Engineer: What is the target?

Analyst: An HMA domain-containing protein from an unclassified Spiroplasma, possibly just one domain of it. The binder is a 114-residue nanobody.

Engineer: The target's sequence is: MTLVKIHVPELICSSCSMAIEKRLKKIPNIEFQIGIVTRTVKITYDETLVTKEVIFQQIKKAGYDFDEIATEQL

The starting nanobody is: QVQLVETGGGLVQPGGSLRLSCTASGFTDDIDIMTWYRQAPGKQRELVAVITAENDTTNYTDSVRGRFTISRDNTKNMVYLQMNSLKPEDTAVYYCNVDGSESWGQGTQVTVSS

The two are predicted to dock like this:
């Protein structure tokens, strides 16, 4: 399992959070936490089955720019 | 609404091959991520293979890597699983899923036995 943390500068409201959530729910076997106050998204995924690139593609399709903060194996 | 129909299962001997098909209908959005899962009796459903619409990127669980191939037909919302070199441990009901749909099909039974 791998944890990736991203910063989403435009994550300022609940509708932004909902758009990101809708996209992340398409990905199999992941957990995520969206922090509006910190404008961060934490995603835990199985790196053997789903790549970080697939996760980032879904965030881009939600329409948001982001920066990777950290990636760590758990 | 969302409908998933799996076909192509059957009884085969070890070392045999099967090709599974999945027809997906009733979607309102573009389909991005297509998957195959399997569930053996008394076990939890496990992810087997993933294909993404972006560049047809694929990935597989370790136990099937090199033996199974996921693919899709862009024109018909169809997903396939070519299963080669089948082993008794591949015995399960196989399910497709699309974009994390909460709806599931009936699945298709694959039985690998001498």
């Amino acid at each position: 399992m791998t944890l990736v943390k991203i910063h989403v500068p435009e994550l300022i409201c609940s509708s932004c959070s909902m758009a990101i959530e809708k996209r992340l729910k398409k990905i199999p076997n992941i957990e995520f936490q969206i922090g509006i106050v910190t404008r961060t998204v934490k995603i835990t995924y199985d790196e053997t089955l789903v790549t970080k690139e697939v996760i980032f593609q879904q965030i881009k399709k939600a329409g948001y720019d982001f920066d990777e903060i950290a990636t760590e194996q758990l | 609404q969302v409908q998933l129909v799996e076909t192509g299962g059957g009884l085969v001997q070890p070392g045999g091959s099967l090709r599974l098909s999945c027809t997906a209908s009733g979607f309102t959005d573009d389909i991005d991520i297509m998957t195959w899962y399997r569930q053996a009796p008394g076990k939890q459903r496990e992810l087997v293979a993933v294909i993404t619409a972006e560049n047809d990127t694929t990935n597989y669980t370790d136990s099937v890597r090199g033996r199974f191939t996921i693919s899709r037909d862009n024109t018909k919302n169809m997903v396939y699983l070519q299963m080669n070199s089948l082993k008794p441990e591949d015995t399960a009901v196989y399910y497709c899923n699309v974009d994390g749909s909460e709806s599931w099909g009936q699945g298709t039974q694959v039985t690998v036995s001498s």

Where is the site?

Analyst: It spans the target's helical residues K22, R23, K25, K26, V54, Q58 and K61, and its loop residues I27, P28, N29, T48, L49 and T51. Numbering is sequential along each chain, with no antibody scheme. Every structure and binding outcome here is a computational prediction, and none comes from an assay.

Engineer: The best design so far is our template, and mutations are always in the binder. Take I33->H + G100->R. I33 in CDR1 rests on target K26 and I27, while G100 in CDR3 grazes K25 and K26. Is predicted binding stronger or weaker?

Analyst: Much weaker, with no reliable pose. Histidine is more polar than isoleucine, and arginine brings positive charge toward lysines, so either could be responsible.

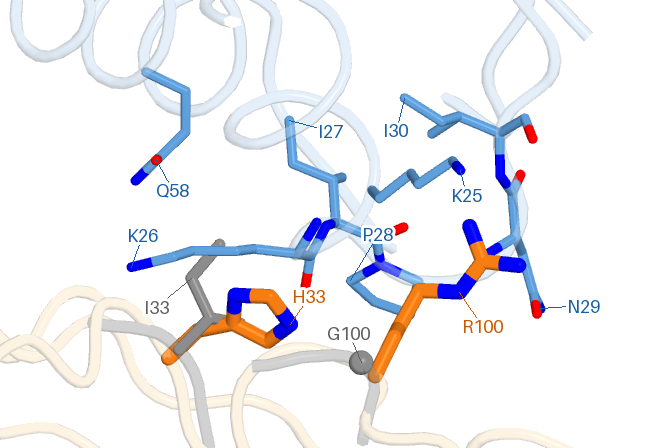
I33->H + G100->R is overlaid on the template's pose near target K25, K26, I27 and P28, with old side chains gray, new ones orange and target residues blue. The close-ups each come from a single predicted structure, whose polar contacts are dashed; the text follows the consensus of the predictions, so the two can differ.

Engineer: Next is I33->M + T35->I + N59->D. Besides the I33 contacts, T35 in CDR1 touches target P28, and N59 in CDR2 touches L49. What does this do to binding?

Analyst: It is predicted to impair binding severely. The candidate has no dependable placement, and the three effects can't be separated.

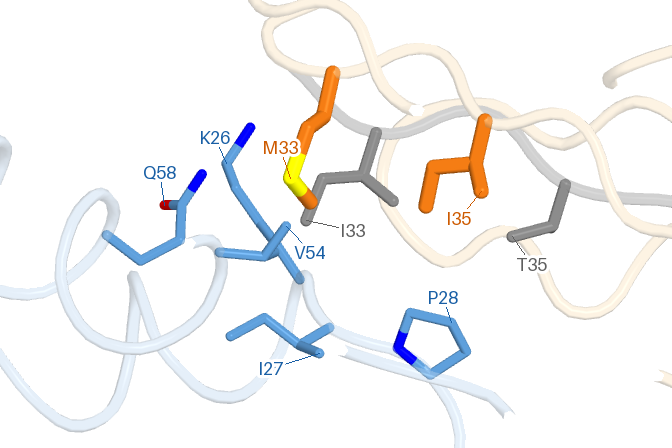
I33->M + T35->I is shown with target K26, I27, P28, V54 and Q58.

Engineer: Should I expect a boost from E54->Y + G100->N? E54 in CDR2 lies against target Q57, and G100 skims K25 and K26.

Analyst: No, expect about the same binding, so the template stays. Y54 still meets Q57. N100 hydrogen-bonds to the target's K25 backbone and contacts K26, I27 and P28, but binder T35 loses P28. Gains and losses may cancel.

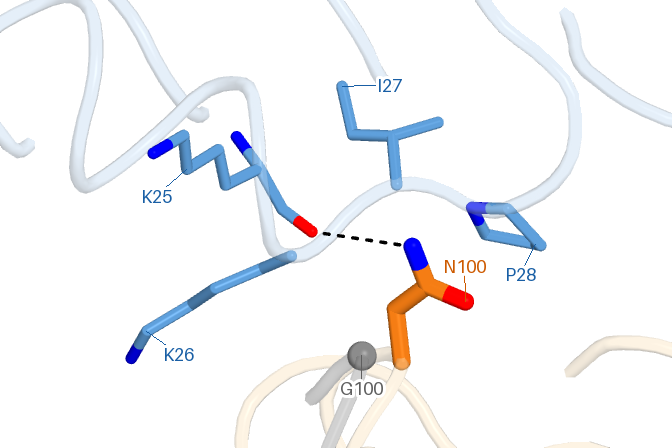
G100->N is shown beside target K25, K26, I27 and P28.

Engineer: D32 in CDR1 forms salt bridges with target R23, K26 and K61. Is D32->L predicted to improve on the template?

Analyst: No, it is a step backward, with an uncertain pose. Leucine is similar in size but uncharged, so it probably leaves that positive cluster without a partner.

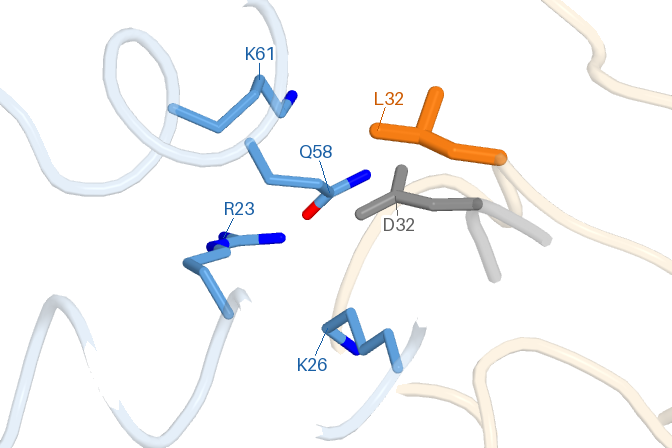
D32->L is shown among target R23, K26, Q58 and K61.

Engineer: N59 touches target L49, and D99 in CDR3 lies against K26 and forms a salt bridge with it. Up, down or flat after N59->G + D99->Y?

Analyst: Down, in the prediction, and no pose is convincing. Losing either the side chain at 59 or the charge at 99 could explain it.

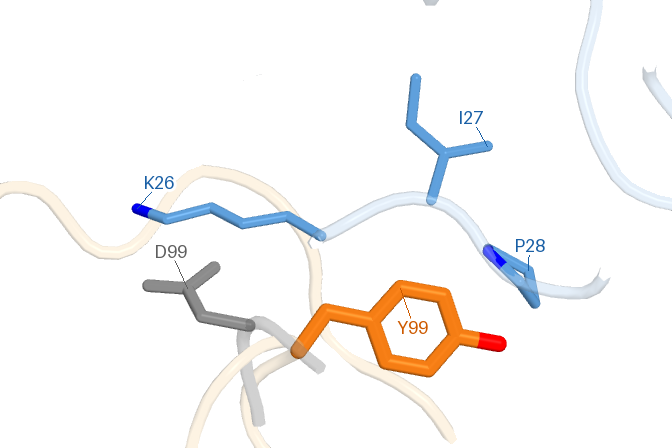
D99->Y is shown near target K26, I27 and P28.

Engineer: Classify the effect of I33->F + S101->D + E102->D on binding. I33 contacts target K26 and I27, while S101 and E102 in CDR3 have no steady contact.

Analyst: Increased, as modelled, and this becomes the template. F33 keeps K26 and I27 and adds P28, V54 and Q58. Binder L47, in the framework, gains target N29, binder V50 gains P28, and E54 forms a salt bridge with K61, though binder T52 loses V54. The ring plausibly fills the space between the target's loop and helix. D101 and D102 make no lasting contact, but their contribution isn't isolated.

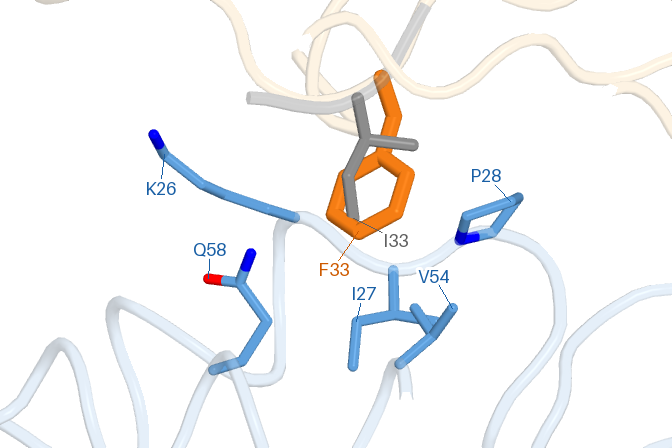
I33->F is shown with target K26, I27, P28, V54 and Q58.

Engineer: D99 still pairs with target K26. Stronger or weaker with D99->S?

Analyst: Far weaker, by prediction, with no trustworthy pose. This mutation stands alone, and it suggests that a short hydroxyl side chain can't replace the carboxylate beside that lysine.

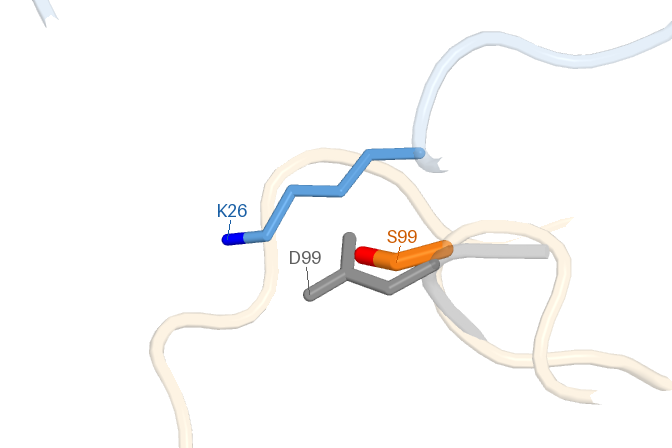
D99->S is overlaid on the template's pose beside target K26.

Engineer: F33 touches target K26, I27, P28, V54 and Q58. What does F33->L do?

Analyst: It sharply impairs computed binding and leaves the pose unresolved. Hydrophobicity alone seems insufficient, since leucine lacks the ring's reach and flat face.

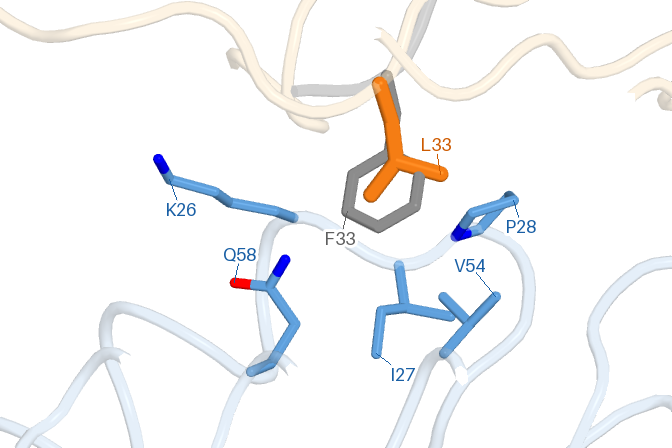
F33->L is shown with target K26, I27, P28, V54 and Q58.

Engineer: E54 pairs with target K61, and N59 now both touches L49 and hydrogen-bonds to its backbone. Should I expect a boost from E54->Q + N59->L?

Analyst: No, expect a decline. Q54 hydrogen-bonds to target Q57 and K61, and L59 spreads over target L49, V50 and T51. The salt bridge and backbone hydrogen bond are gone, but the contacts don't reveal whether either loss is the cause.

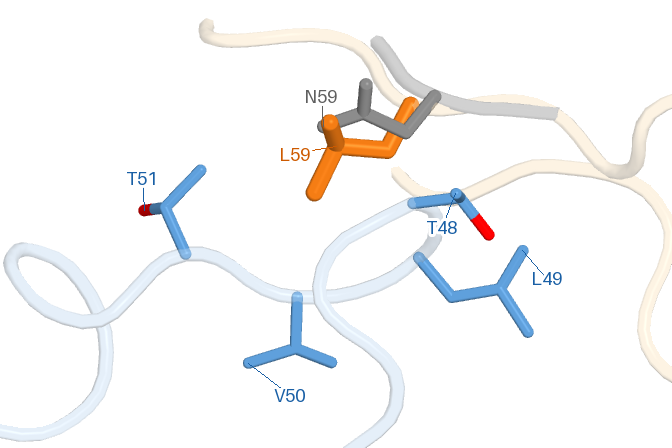
N59->L is shown beside target T48, L49, V50 and T51.

Engineer: Is D32->S + N59->T a predicted improvement? D32 bridges target R23, K26 and K61, and N59 holds L49.

Analyst: No, a large step backward, without a credible pose. Losing the charge at 32 would fit the leucine result, though T59 may contribute.

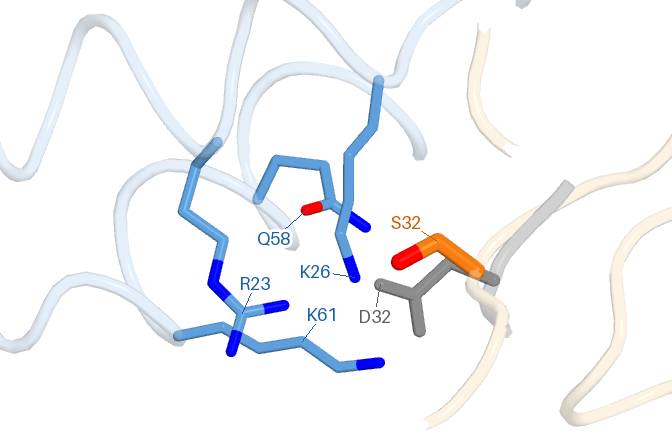
D32->S is overlaid on the template's pose among target R23, K26, Q58 and K61.

Engineer: Consider D32->I + V50->M + D99->N. Both aspartates pair with target K26, D32 also with R23 and K61, and binder V50 in CDR2 rests on P28. Up, down or flat?

Analyst: Far down, as computed, with no settled pose. Both carboxylates around K26 disappear, a likely cause, and the effect of methionine can't be judged separately.

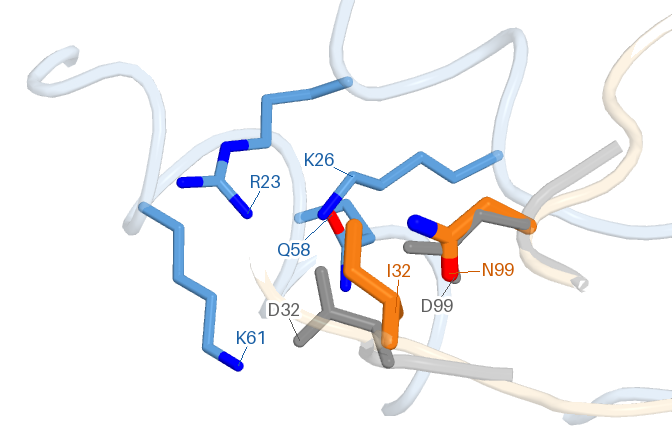
D32->I + D99->N is overlaid on the template's pose near target R23, K26, Q58 and K61.

Engineer: Classify T35->R + E54->P + G100->N. T35 meets target P28, E54 pairs with K61, and G100 brushes K25 and K26.

Analyst: Predicted binding is greatly decreased, and the placement is unreliable. N100 appears in an earlier neutral candidate, so suspicion leans toward arginine crowding P28 or proline distorting CDR2.

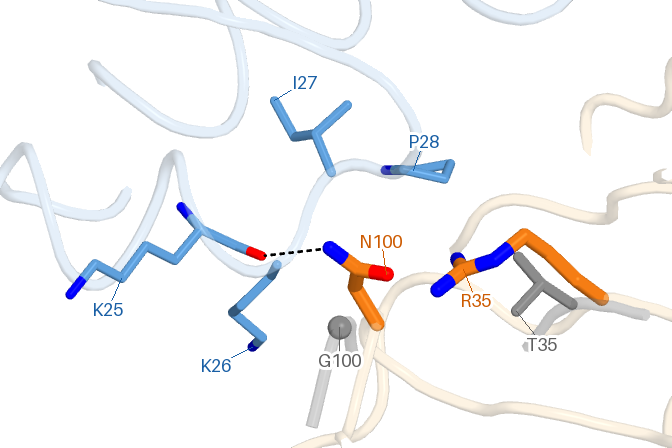
G100->N + T35->R is shown near target K25, K26, I27 and P28.

Engineer: Now D29->W + F33->D + V50->T. Binder D29 in CDR1, initially salt-bridged to target K22, only grazes it in this template. F33 spans K26 to Q58 across the site, and binder V50 touches P28. Stronger or weaker?

Analyst: Much weaker in the model, with no clear pose. Putting a charge against the largely nonpolar patch under F33 is a plausible cause, though the other mutations may add to it.

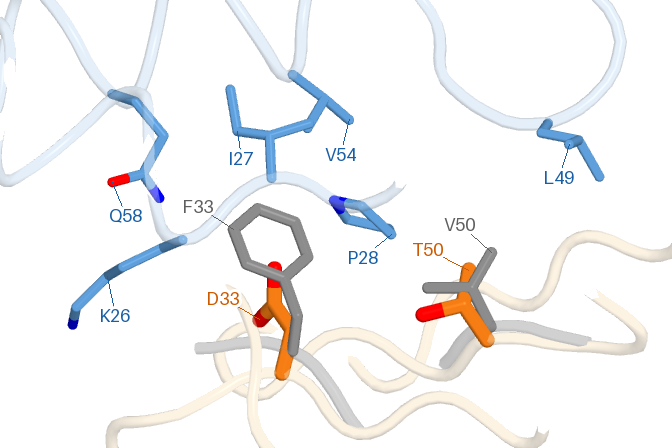
F33->D + V50->T is overlaid on the template's pose with target K26, I27, P28, L49, V54 and Q58.

Engineer: What does D32->I do alone, given the salt bridges from D32 to target R23, K26 and K61?

Analyst: It badly impairs predicted binding, and no firm pose emerges. It needs no help from other mutations, which supports a need for negative charge here.

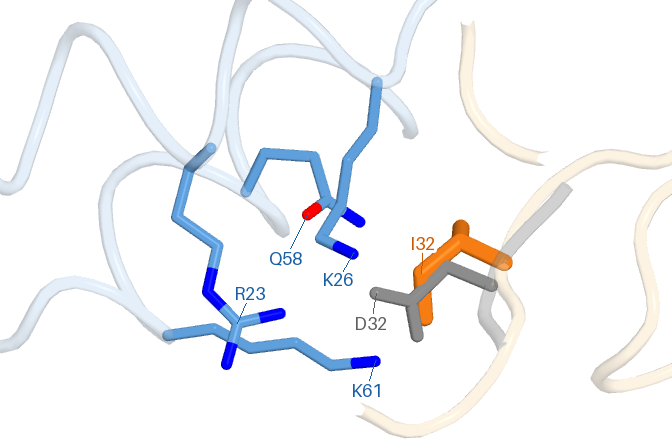
D32->I is shown among target R23, K26, Q58 and K61.

Engineer: G100 makes only glancing contact with target K25 and K26. Should I expect a boost from G100->A?

Analyst: Yes, a boost is predicted, and A100 joins the template. It lightly touches target K25, K26, I27 and P28, while binder N59 loses its hydrogen bond to L49. Such faint contacts explain little. The methyl may fill a small gap or steady CDR3.

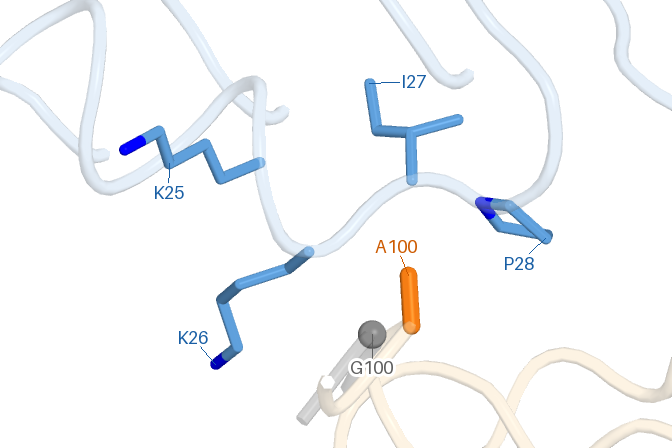
G100->A is shown beside target K25, K26, I27 and P28.

Engineer: T35 sits against target P28. Is T35->V predicted to be an improvement?

Analyst: No, a step backward. V35 still touches P28, and binder N59 even regains its hydrogen bond, so the contacts don't explain the decline. Valine has nearly the same shape as threonine, which suggests that the hydroxyl matters.

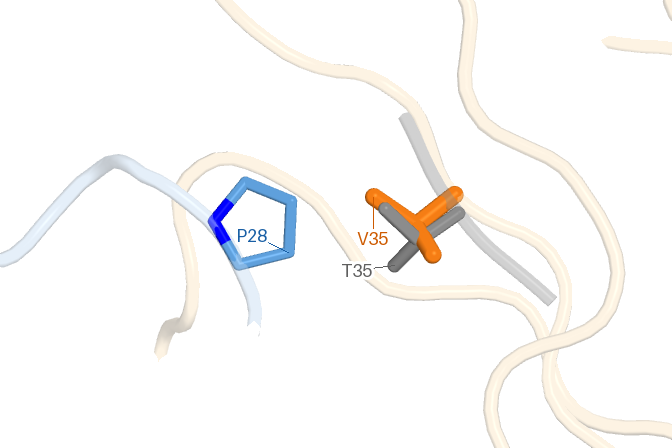
T35->V is shown against target P28.

Engineer: Up, down or flat after F33->V? The ring still covers target K26, I27, P28, V54 and Q58.

Analyst: Steeply down, by prediction. V33 keeps only K26. Binder L47 loses target N29 and binder V50 loses P28, although T52 picks up V54 and A100 settles against K26. Valine appears too small to span the patch.

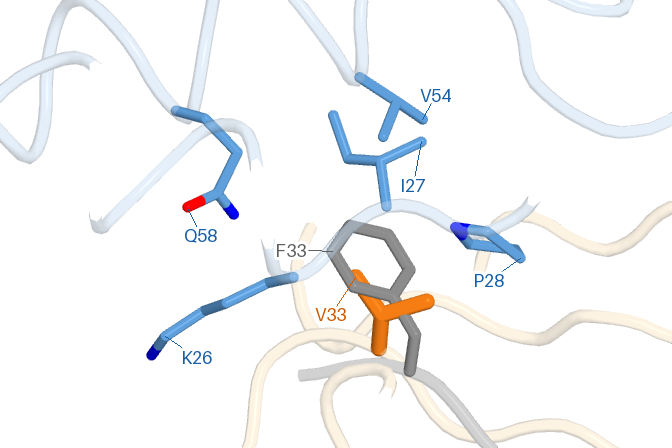
F33->V is shown with target K26, I27, P28, V54 and Q58.

Engineer: Classify F33->A + D99->N. F33 covers that same patch, and D99 pairs with target K26.

Analyst: Computed binding is heavily decreased, with no reliable pose. Both the ring and the charge are removed, and the single mutations at these positions suggest either loss could suffice.

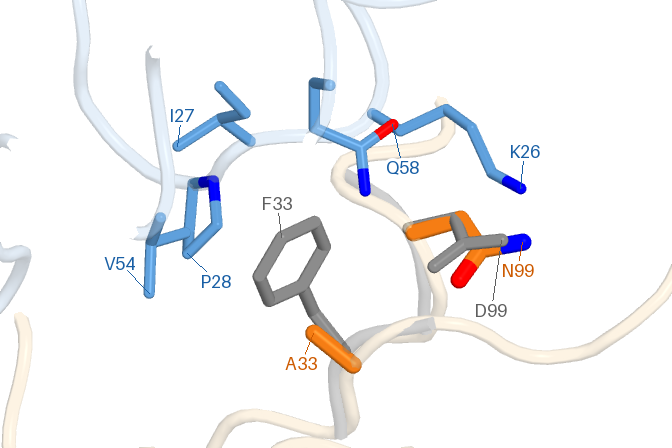
F33->A + D99->N is overlaid on the template's pose near target K26, I27, P28, V54 and Q58.

Engineer: In CDR2, A53 has no steady contact, while E54 hydrogen-bonds to target Q57 and pairs with K61. Stronger or weaker with A53->V + E54->G?

Analyst: Stronger, as predicted, and both carry forward. Neither V53 nor G54 keeps a steady target contact, so the contacts don't account for the gain. CDR2 may adopt a more favorable shape, but neither mutation can be credited alone.

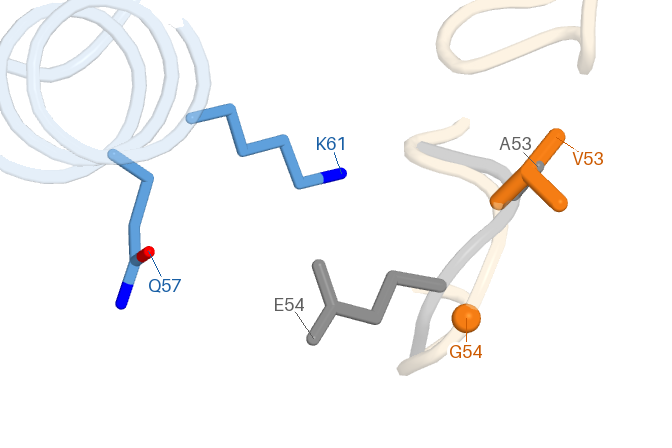
E54->G + A53->V is shown near target Q57 and K61.

Engineer: Which design is best overall?

Analyst: That one, carrying I33->F + A53->V + E54->G + G100->A + S101->D + E102->D. It is predicted to bind far better than the start, with a confidently modelled interface. Its sequence is: QVQLVETGGGLVQPGGSLRLSCTASGFTDDIDFMTWYRQAPGKQRELVAVITVGNDTTNYTDSVRGRFTISRDNTKNMVYLQMNSLKPEDTAVYYCNVDADDSWGQGTQVTVSS

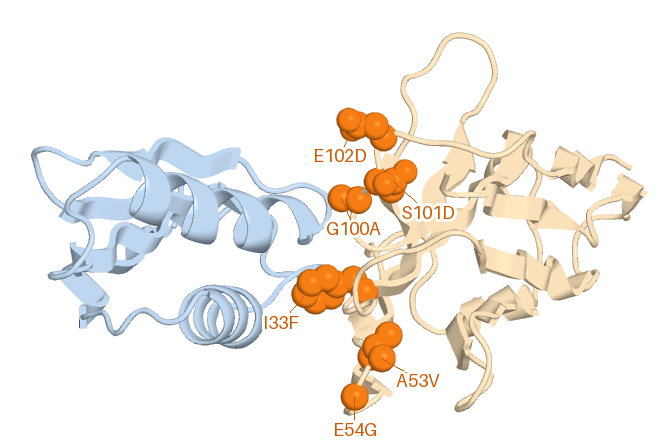
The final complex shows the target in pale blue and the binder in pale orange, with side chains that differ from the start as orange spheres.

Engineer: What does this target want from a binder?

Analyst: The predictions favor acidic side chains beside an aromatic anchor. Binder D32 pairs with target R23, K26 and K61, D99 also pairs with K26, and the backbone of binder D30 hydrogen-bonds to that same lysine. F33 covers target K26, I27, P28, V54 and Q58. Around it, binder T35, L47 and V50 meet P28, while L47 and N59 contact L49.

They also favor threonine over valine at binder position 35 and alanine over glycine at 100, while the salt bridge from 54 appears dispensable. They argue against neutralizing 32 or 99, or replacing the ring at 33 with a smaller side chain.